Side-chain changes in a minibinder against an Acidobacteriaceae lipocalin-like protein

The binder covers a mixed surface on its target, a lipocalin-like domain-containing protein from Acidobacteriaceae: strands bearing aromatic and aliphatic side chains, a helix presenting leucines, a short histidine-containing helix, and a largely polar loop with acidic residues nearby. All structures and binding outcomes here are predictions, with no affinity measurements behind them.

Target sequence: MEQAQPQDFVGTWRLVEYTFHHEDGTVERPWGEDVTGYLLYTPQGYMSANLSPARRNWRFRRARLKAEVPAAEEGGLARLARRGVPRDYIAYSGRFELKDGMIIHHVEVSLFPHWVGLPQHRYYEFCENQLTLRTSSINSGRDRVVAQLRWQRVD

Starting minibinder, 92 residues: SREEYYAELEEAFKLYDEGKISPEELLNRVFKVVDKYFKDPRKASRKHNEFASAILNAGIPVPEVLIYKGGEYDLQAWAQIAPPFFDFAKEQ

Folding the sequences together gives this model.
């Protein structure tokens, strides 16, 4: 079996599944089954990702935000909503490299400011025309979670 | 109730905005409010991480790891894998 090379990643990938894998074997879909997005890797070593649940979800979130807190009663919760508490959307770009069996995304620009400058480490698995990216196990109270994104090559 | 849940959350953020509590105290108060209204431990933990991520995105510092009621939370790691989402209607 060949070790993965940068050219194996190069291309355009469409999001088909986003899952959380819990320690007890339970699988959760934080955005449901209807997801969309693109992940691009270039021959020059750059990557770009844009992904979200289906566009129907933005209506509920926008309607909630549109039910506005009056200015005289603005509290911390309304301030969180206003200061760009993320709507269900992930967007970032930067460079990538392969190291120690992982692909590392070096985030240079992001919807989430605190991601800039923090490398995103992902385990990868290729199967036919699909690429699965997984986090390490992440502690979540009395549970551990692996986040997983499955991508389909479209070019 | 949903109204009481939001009121208790707003009180915690108000105390923080007024400089009366630290970011760590804000996190603890928010986590306790969540526990009061979300009895399923998995849902509560998910909501804990969502609020911590939202607090971080608002420019309020959070620790990398928080120990809360005997559980370990990799707060910053969570913030890097899923955006938080606040929609009280979906949580009912």
């Amino acid at each position: 079996m060949e070790q993965a090379q940068p050219q194996d990643f190069v291309g355009t990938w469409r999001l088909v599944e986003y899952t959380f894998h819990h320690e007890d074997g339970t699988v959760e879909r934080p955005w449901g089954e209807d997801v969309t997005g693109y992940l691009l890797y270039t021959p020059q070593g750059y990557m770009s990702a844009n992904l979200s649940p289906a566009r129907r979800n933005w209506r509920f979130r926008r309607a909630r935000l549109k039910a506005e807190v009056p200015a005289a009663e603005e509290g911390g919760l309304a301030r969180l909503a206003r200061r760009g508490v993320p709507r269900d959307y992930i967007a970032y770009s930067g460079r990538f490299e392969l190291k120690d069996g992982m692909i590392i995304h070096h985030v240079e620009v992001s919807l989430f400011p605190h991601w800039v400058g923090l490398p995103q480490h992902r385990y990868y698995e290729f199967c036919e025309n699909q690429l699965t990216l997984r986090t390490s196990s992440i502690n979540s109270g009395r549970d551990r979670v692996v986040a997983q994104l499955r991508w389909q090559r479209v070019d | 109730s949903r109204e009481e849940y939001y009121a208790e959350l707003e009180e915690a953020f108000k105390l923080y905005d007024e400089g009366k509590i630290s970011p760590e105290e804000l996190l603890n108060r928010v986590f306790k409010v969540v526990d009061k209204y979300f009895k399923d431990p998995r849902k509560a933990s998910r909501k804990h991480n969502e609020f911590a991520s939202a607090i971080l995105n608002a420019g309020i510092p959070v620790p990398e790891v928080l120990i809360y009621k005997g559980g370990e939370y990799d707060l910053q790691a969570w913030a890097q894998i899923a955006p938080p989402f606040f929609d009280f209607a979906k949580e009912q």

Each variant is made from and compared with the template, the best design up to that point. Changes always refer to binder residues.

Variant 1, A58Q+A82Y+P83W, is predicted to bind much more weakly. In the template, loop residue P83 rests against target I90 and F112, A82 grazes target Y18 and F20, and A58 in helix 3 grazes target L80 and R83. The variant cannot be placed reliably on the target. All three replacements are larger, so crowding is plausible, but no single change can be blamed.

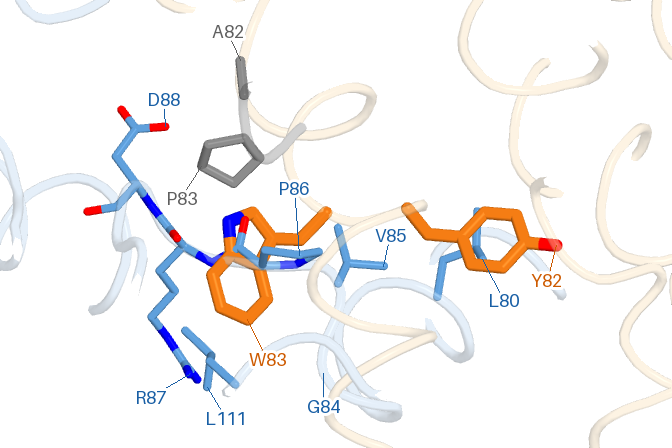
Binder changes P83W and A82Y laid onto the template's pose, with old side chains in gray, new ones in orange, and target residues including V85, P86 and R87 in blue. Only one of the repeated predictions is pictured each time, with dashes for its possible hydrogen bonds; the text counts only contacts that most of the models share.

Variant 2, G71H, is predicted to bind more tightly and becomes the template. The glycine in strand 2 hardly reaches target G141 and R142, whereas histidine lies against both and hydrogen-bonds to R142. This added grip on the loop appears to outweigh the lost contacts of binder N49 with target S140 and binder D74 with target I138.

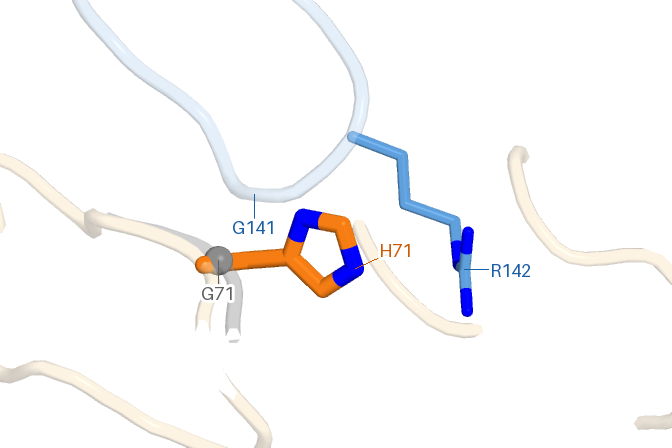
G71H beside target G141 and R142.

Variant 3, F85L, leaves the modelled interaction about the same and is not kept. Either side chain at this loop position leans on target R87, suggesting that the contact does not require an aromatic ring.

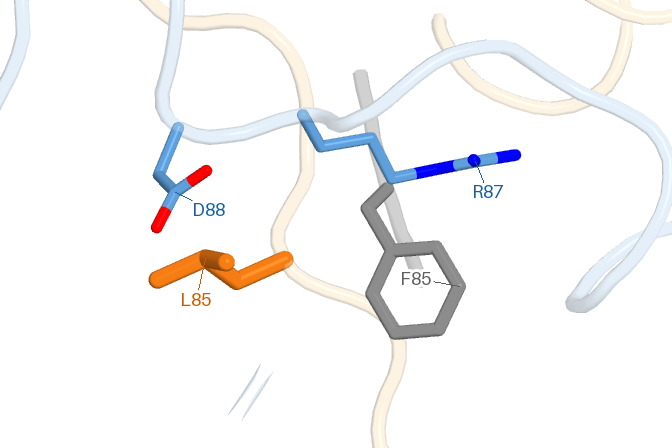
F85L near target R87 and D88, with the template laid onto the variant's pose.

Variant 4, E72I+Q76E, is predicted to impair binding severely. In the template, E72 in strand 2 touches target N139 and shares a backbone hydrogen bond with target G141, while Q76 in helix 4 just reaches target L118. No dependable pose emerges. A branched side chain might disturb the backbone pairing, or a charge might sit poorly beside the leucine.

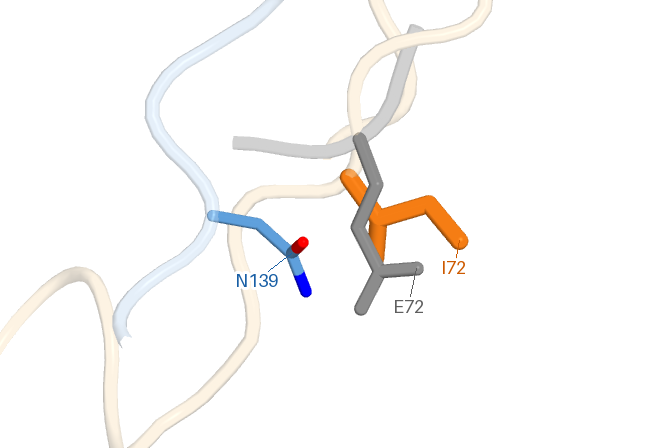
E72I laid onto the template's pose, beside target N139.

With variant 5, E10Y, predicted binding is essentially unchanged, and the template stays. The glutamate in helix 1 hydrogen-bonds to the backbone of target G76 and contacts target L77. Tyrosine meets target V69 instead, and binder D17 picks up target G75, in what seems an even exchange.

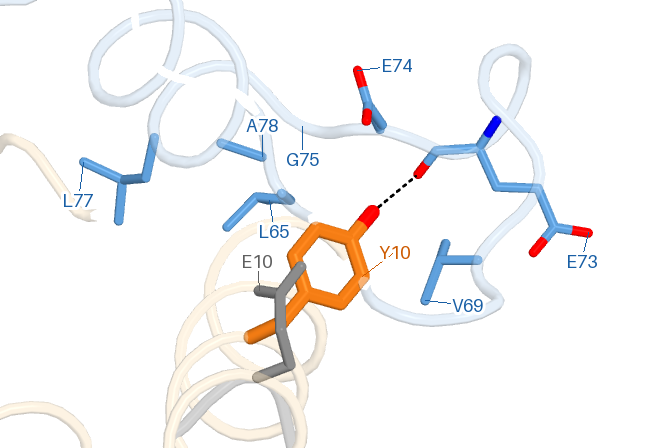
E10Y among target residues including V69, G75 and L77.

In variant 6, H71D, the modelled interaction gets much weaker. The histidine that contacts target G141 and R142 is gone, and no reliable pose remains. Since glycine is tolerated here, losing the ring cannot be the whole explanation. Aspartate may be repelled by target D143 or be costly to shield from water, despite the neighbouring arginine.

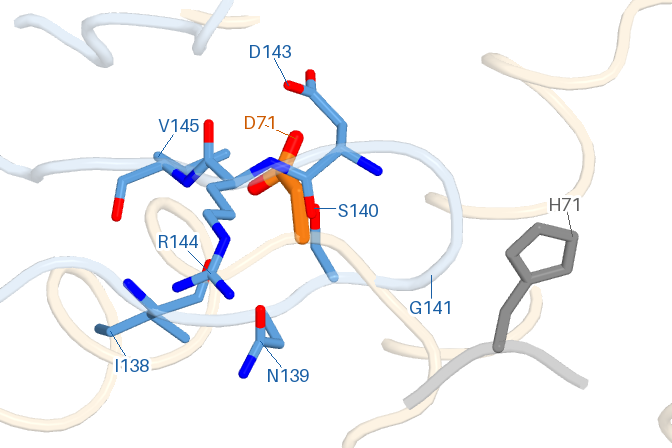
H71D laid onto the template's pose, near target residues including S140, G141 and D143.

Variant 7, D17E+A58N, is predicted to improve binding and is carried forward. In helix 1, D17 forms a salt bridge with target R79, whereas the longer E17 contacts target L77 and hydrogen-bonds to its backbone. Position 58 trades a backbone hydrogen bond to target R83 for contact with target L77. The binder also shifts, bringing its Y6 and E10 to target R82, so the gain could stem from either change or the resulting fit.

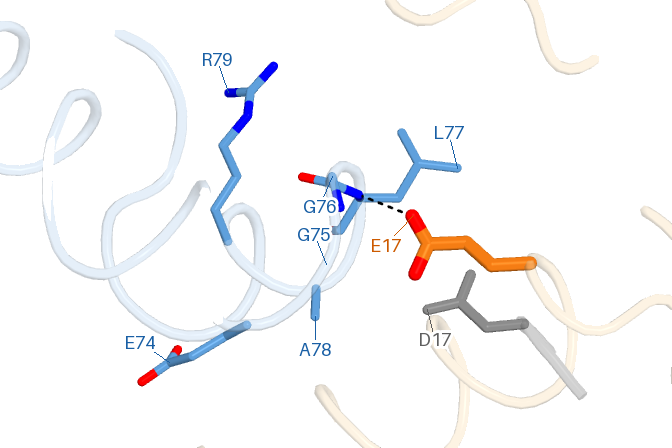
D17E beside target residues E74 through R79.

Variant 8, N57S+Q76I+K90W, is predicted to bind more tightly and takes over as the template. In helix 3, S57 rests against target H114 where asparagine made a hydrogen bond. I76 settles against target L118, which glutamine scarcely reached, while loop position 90 has no lasting target contact before or after. The binder shifts again, moving its L9 and E10 onto target L77. Pairing isoleucine with leucine is a plausible hydrophobic gain, but that change is not tested alone.

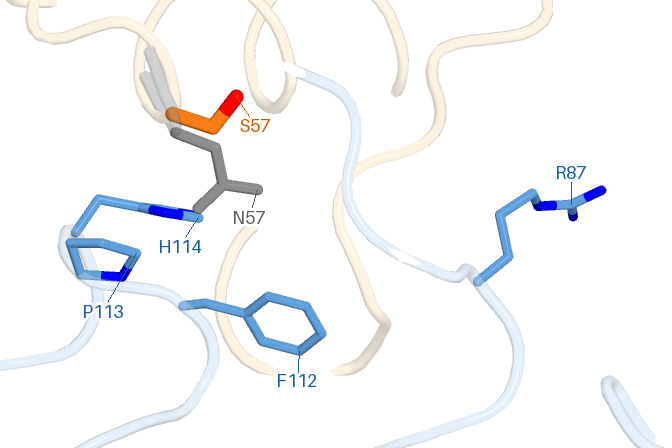
N57S with target R87, F112, P113 and H114.

Variant 9, K14R, makes no appreciable difference to predicted binding and is set aside. The swap preserves a positive charge in helix 1, and neither side chain steadily engages the target.

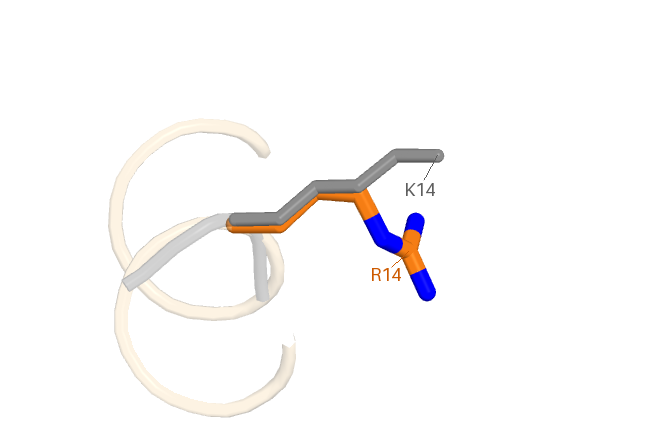
K14R, with no target residue near enough to be drawn.

Variant 10, Y6N+R46K+D74K, is predicted to bind far more weakly. In the template, D74 in strand 2 holds target N139 through backbone and side-chain hydrogen bonds, R46 in helix 3 forms a salt bridge with target E28, and Y6 in helix 1 brushes target L77. The variant has no trustworthy pose. D74K is a natural suspect, because a long, positive lysine cannot accept hydrogen bonds as aspartate does, but the other changes may contribute.

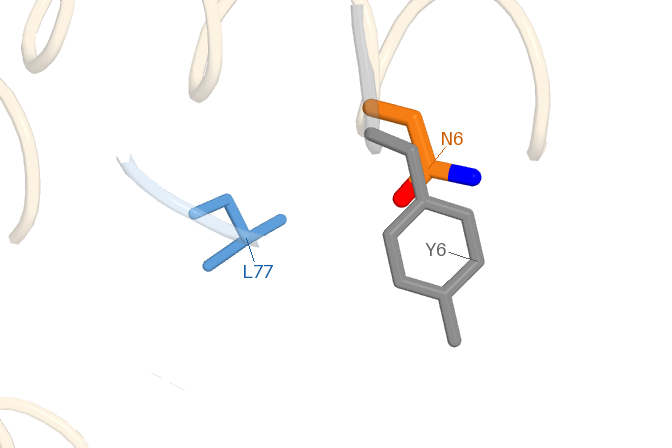
Y6N laid onto the template's pose, near target L77.

Variant 11, R46L+E72D, is predicted to impair binding. Leucine gives up the salt bridge with target E28 and finds no replacement partner, whereas D72 keeps the contact with target N139 and the backbone bond to target G141. This points toward R46L without isolating it. A new salt bridge between binder D87 and target R64 apparently does not compensate.

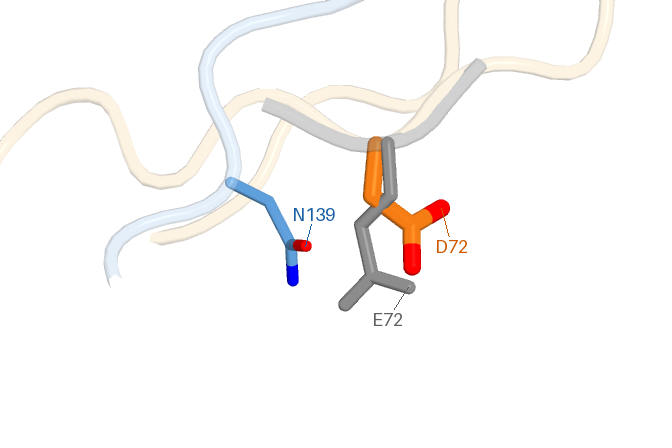
E72D beside target N139.

For variant 12, F13N+N49L+P83V, the modelled interaction gets weaker. Position 13 in helix 1 keeps target L77 but loses target L80. In helix 3, L49 still touches target S140 but cannot make asparagine's hydrogen bond to its backbone. V83 retains target R87, I90 and F112 but loses target W31. Each change removes something, and their shares cannot be separated.

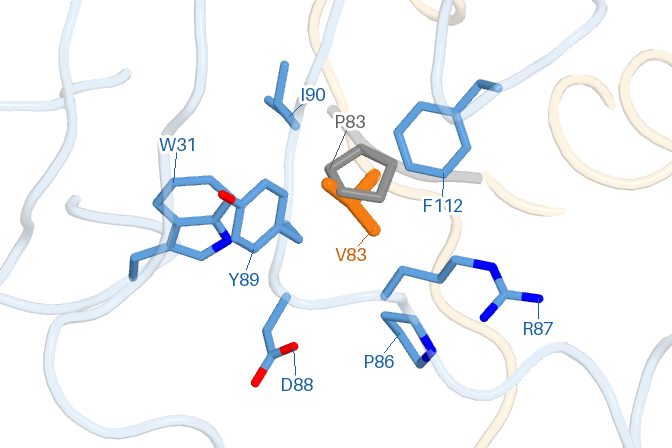
P83V among target residues including W31, R87, I90 and F112.

Variant 13, F13L, is predicted to bind about as tightly as the template, which is retained. Leucine preserves the contacts with target L77 and L80 and also reaches target G76. An aliphatic side chain seems to serve this hydrophobic patch as well as an aromatic one.

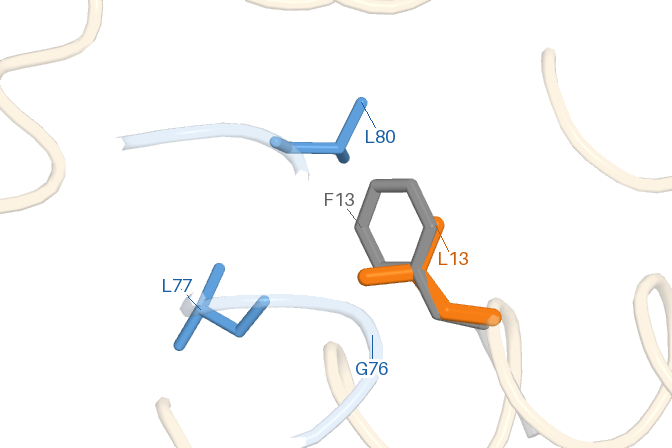
F13L with target G76, L77 and L80.

Variant 14, F13L+S22T, also leaves predicted binding level and is not adopted. L13 makes the same contacts as in variant 13, and loop position 22 stays clear of steady contact, so the added threonine appears neutral.

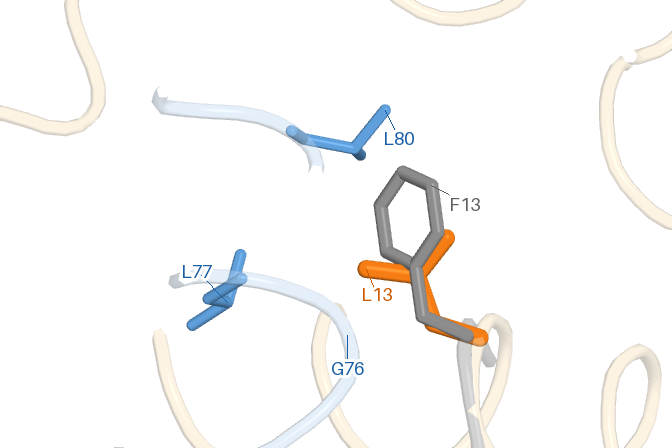
F13L in variant 14, facing target G76, L77 and L80.

Variant 15, Y6N+F51D, is predicted to impair binding greatly. Position 6 loses its marginal contact with target L77, and position 51 in helix 3 engages the target in neither design. Yet the binder shifts, and its L9, E10 and E17 lose contacts with target L77, G75 and R79, respectively. Direct contacts at the changed sites explain little. Aspartate may disrupt internal packing that F51 supports, although Y6N, also present in variant 10, cannot be excluded.

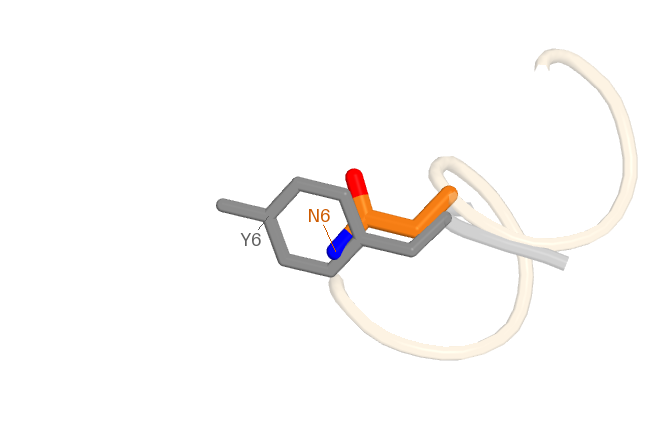
Y6N, with the template laid onto the variant's pose and no target residue near enough to be drawn.

Variant 16, K14R+K69E, has little effect on the modelled interaction, and the template stands. Neither position holds a persistent target contact before or after, which probably explains why even a charge reversal at loop position 69 is tolerated.

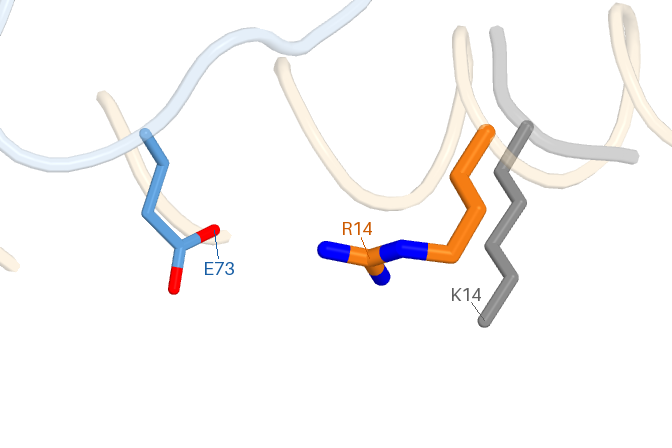
K14R near target E73.

The best design overall is variant 8, which differs from the start by D17E+N57S+A58N+G71H+Q76I+K90W. It is predicted to bind much more tightly than the starting design, and its interface is modelled with confidence.

Final sequence: SREEYYAELEEAFKLYEEGKISPEELLNRVFKVVDKYFKDPRKASRKHNEFASAILSNGIPVPEVLIYKGHEYDLIAWAQIAPPFFDFAWEQ

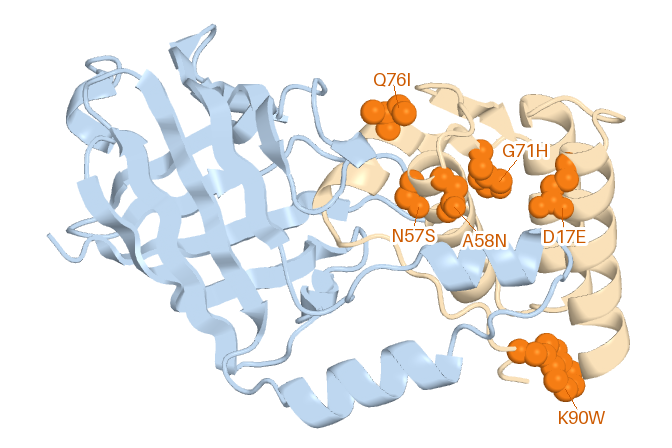
The whole final complex, with the target in pale blue, the binder in pale orange, and side chains that differ from the start as orange spheres.

The predictions favor a binder that lays strand 2 along target residues N139 to R142, with backbone pairing at binder positions 72 and 74, aspartate retained at 74, and histidine at 71, the only gain traced to a single change. Helix 3 supplies polar support: R42 pairs with target D24 and D143, R46 pairs with target E28, and N49 hydrogen-bonds to target S140. The small S57 fits against target H114.

Elsewhere the favored contacts are mostly nonpolar. Binder I76 meets target L118, W78 and I81 meet target I138, and P83 sits among target W31, I90 and F112. Phenylalanine or leucine at position 13 covers target L77 and L80, flanked by E10 bonding to the target backbone and E17 pairing with target R79. Binder positions 10, 14, 22, 69 and 85 tolerate the replacements tried. The predictions argue against aspartate at 71 and, on the less certain evidence of combined changes, against bulky residues at 82 and 83, lysine at 74, isoleucine at 72 with glutamate at 76, leucine at 46 or 49, and polar replacements for the aromatic residues at 6, 13 and 51.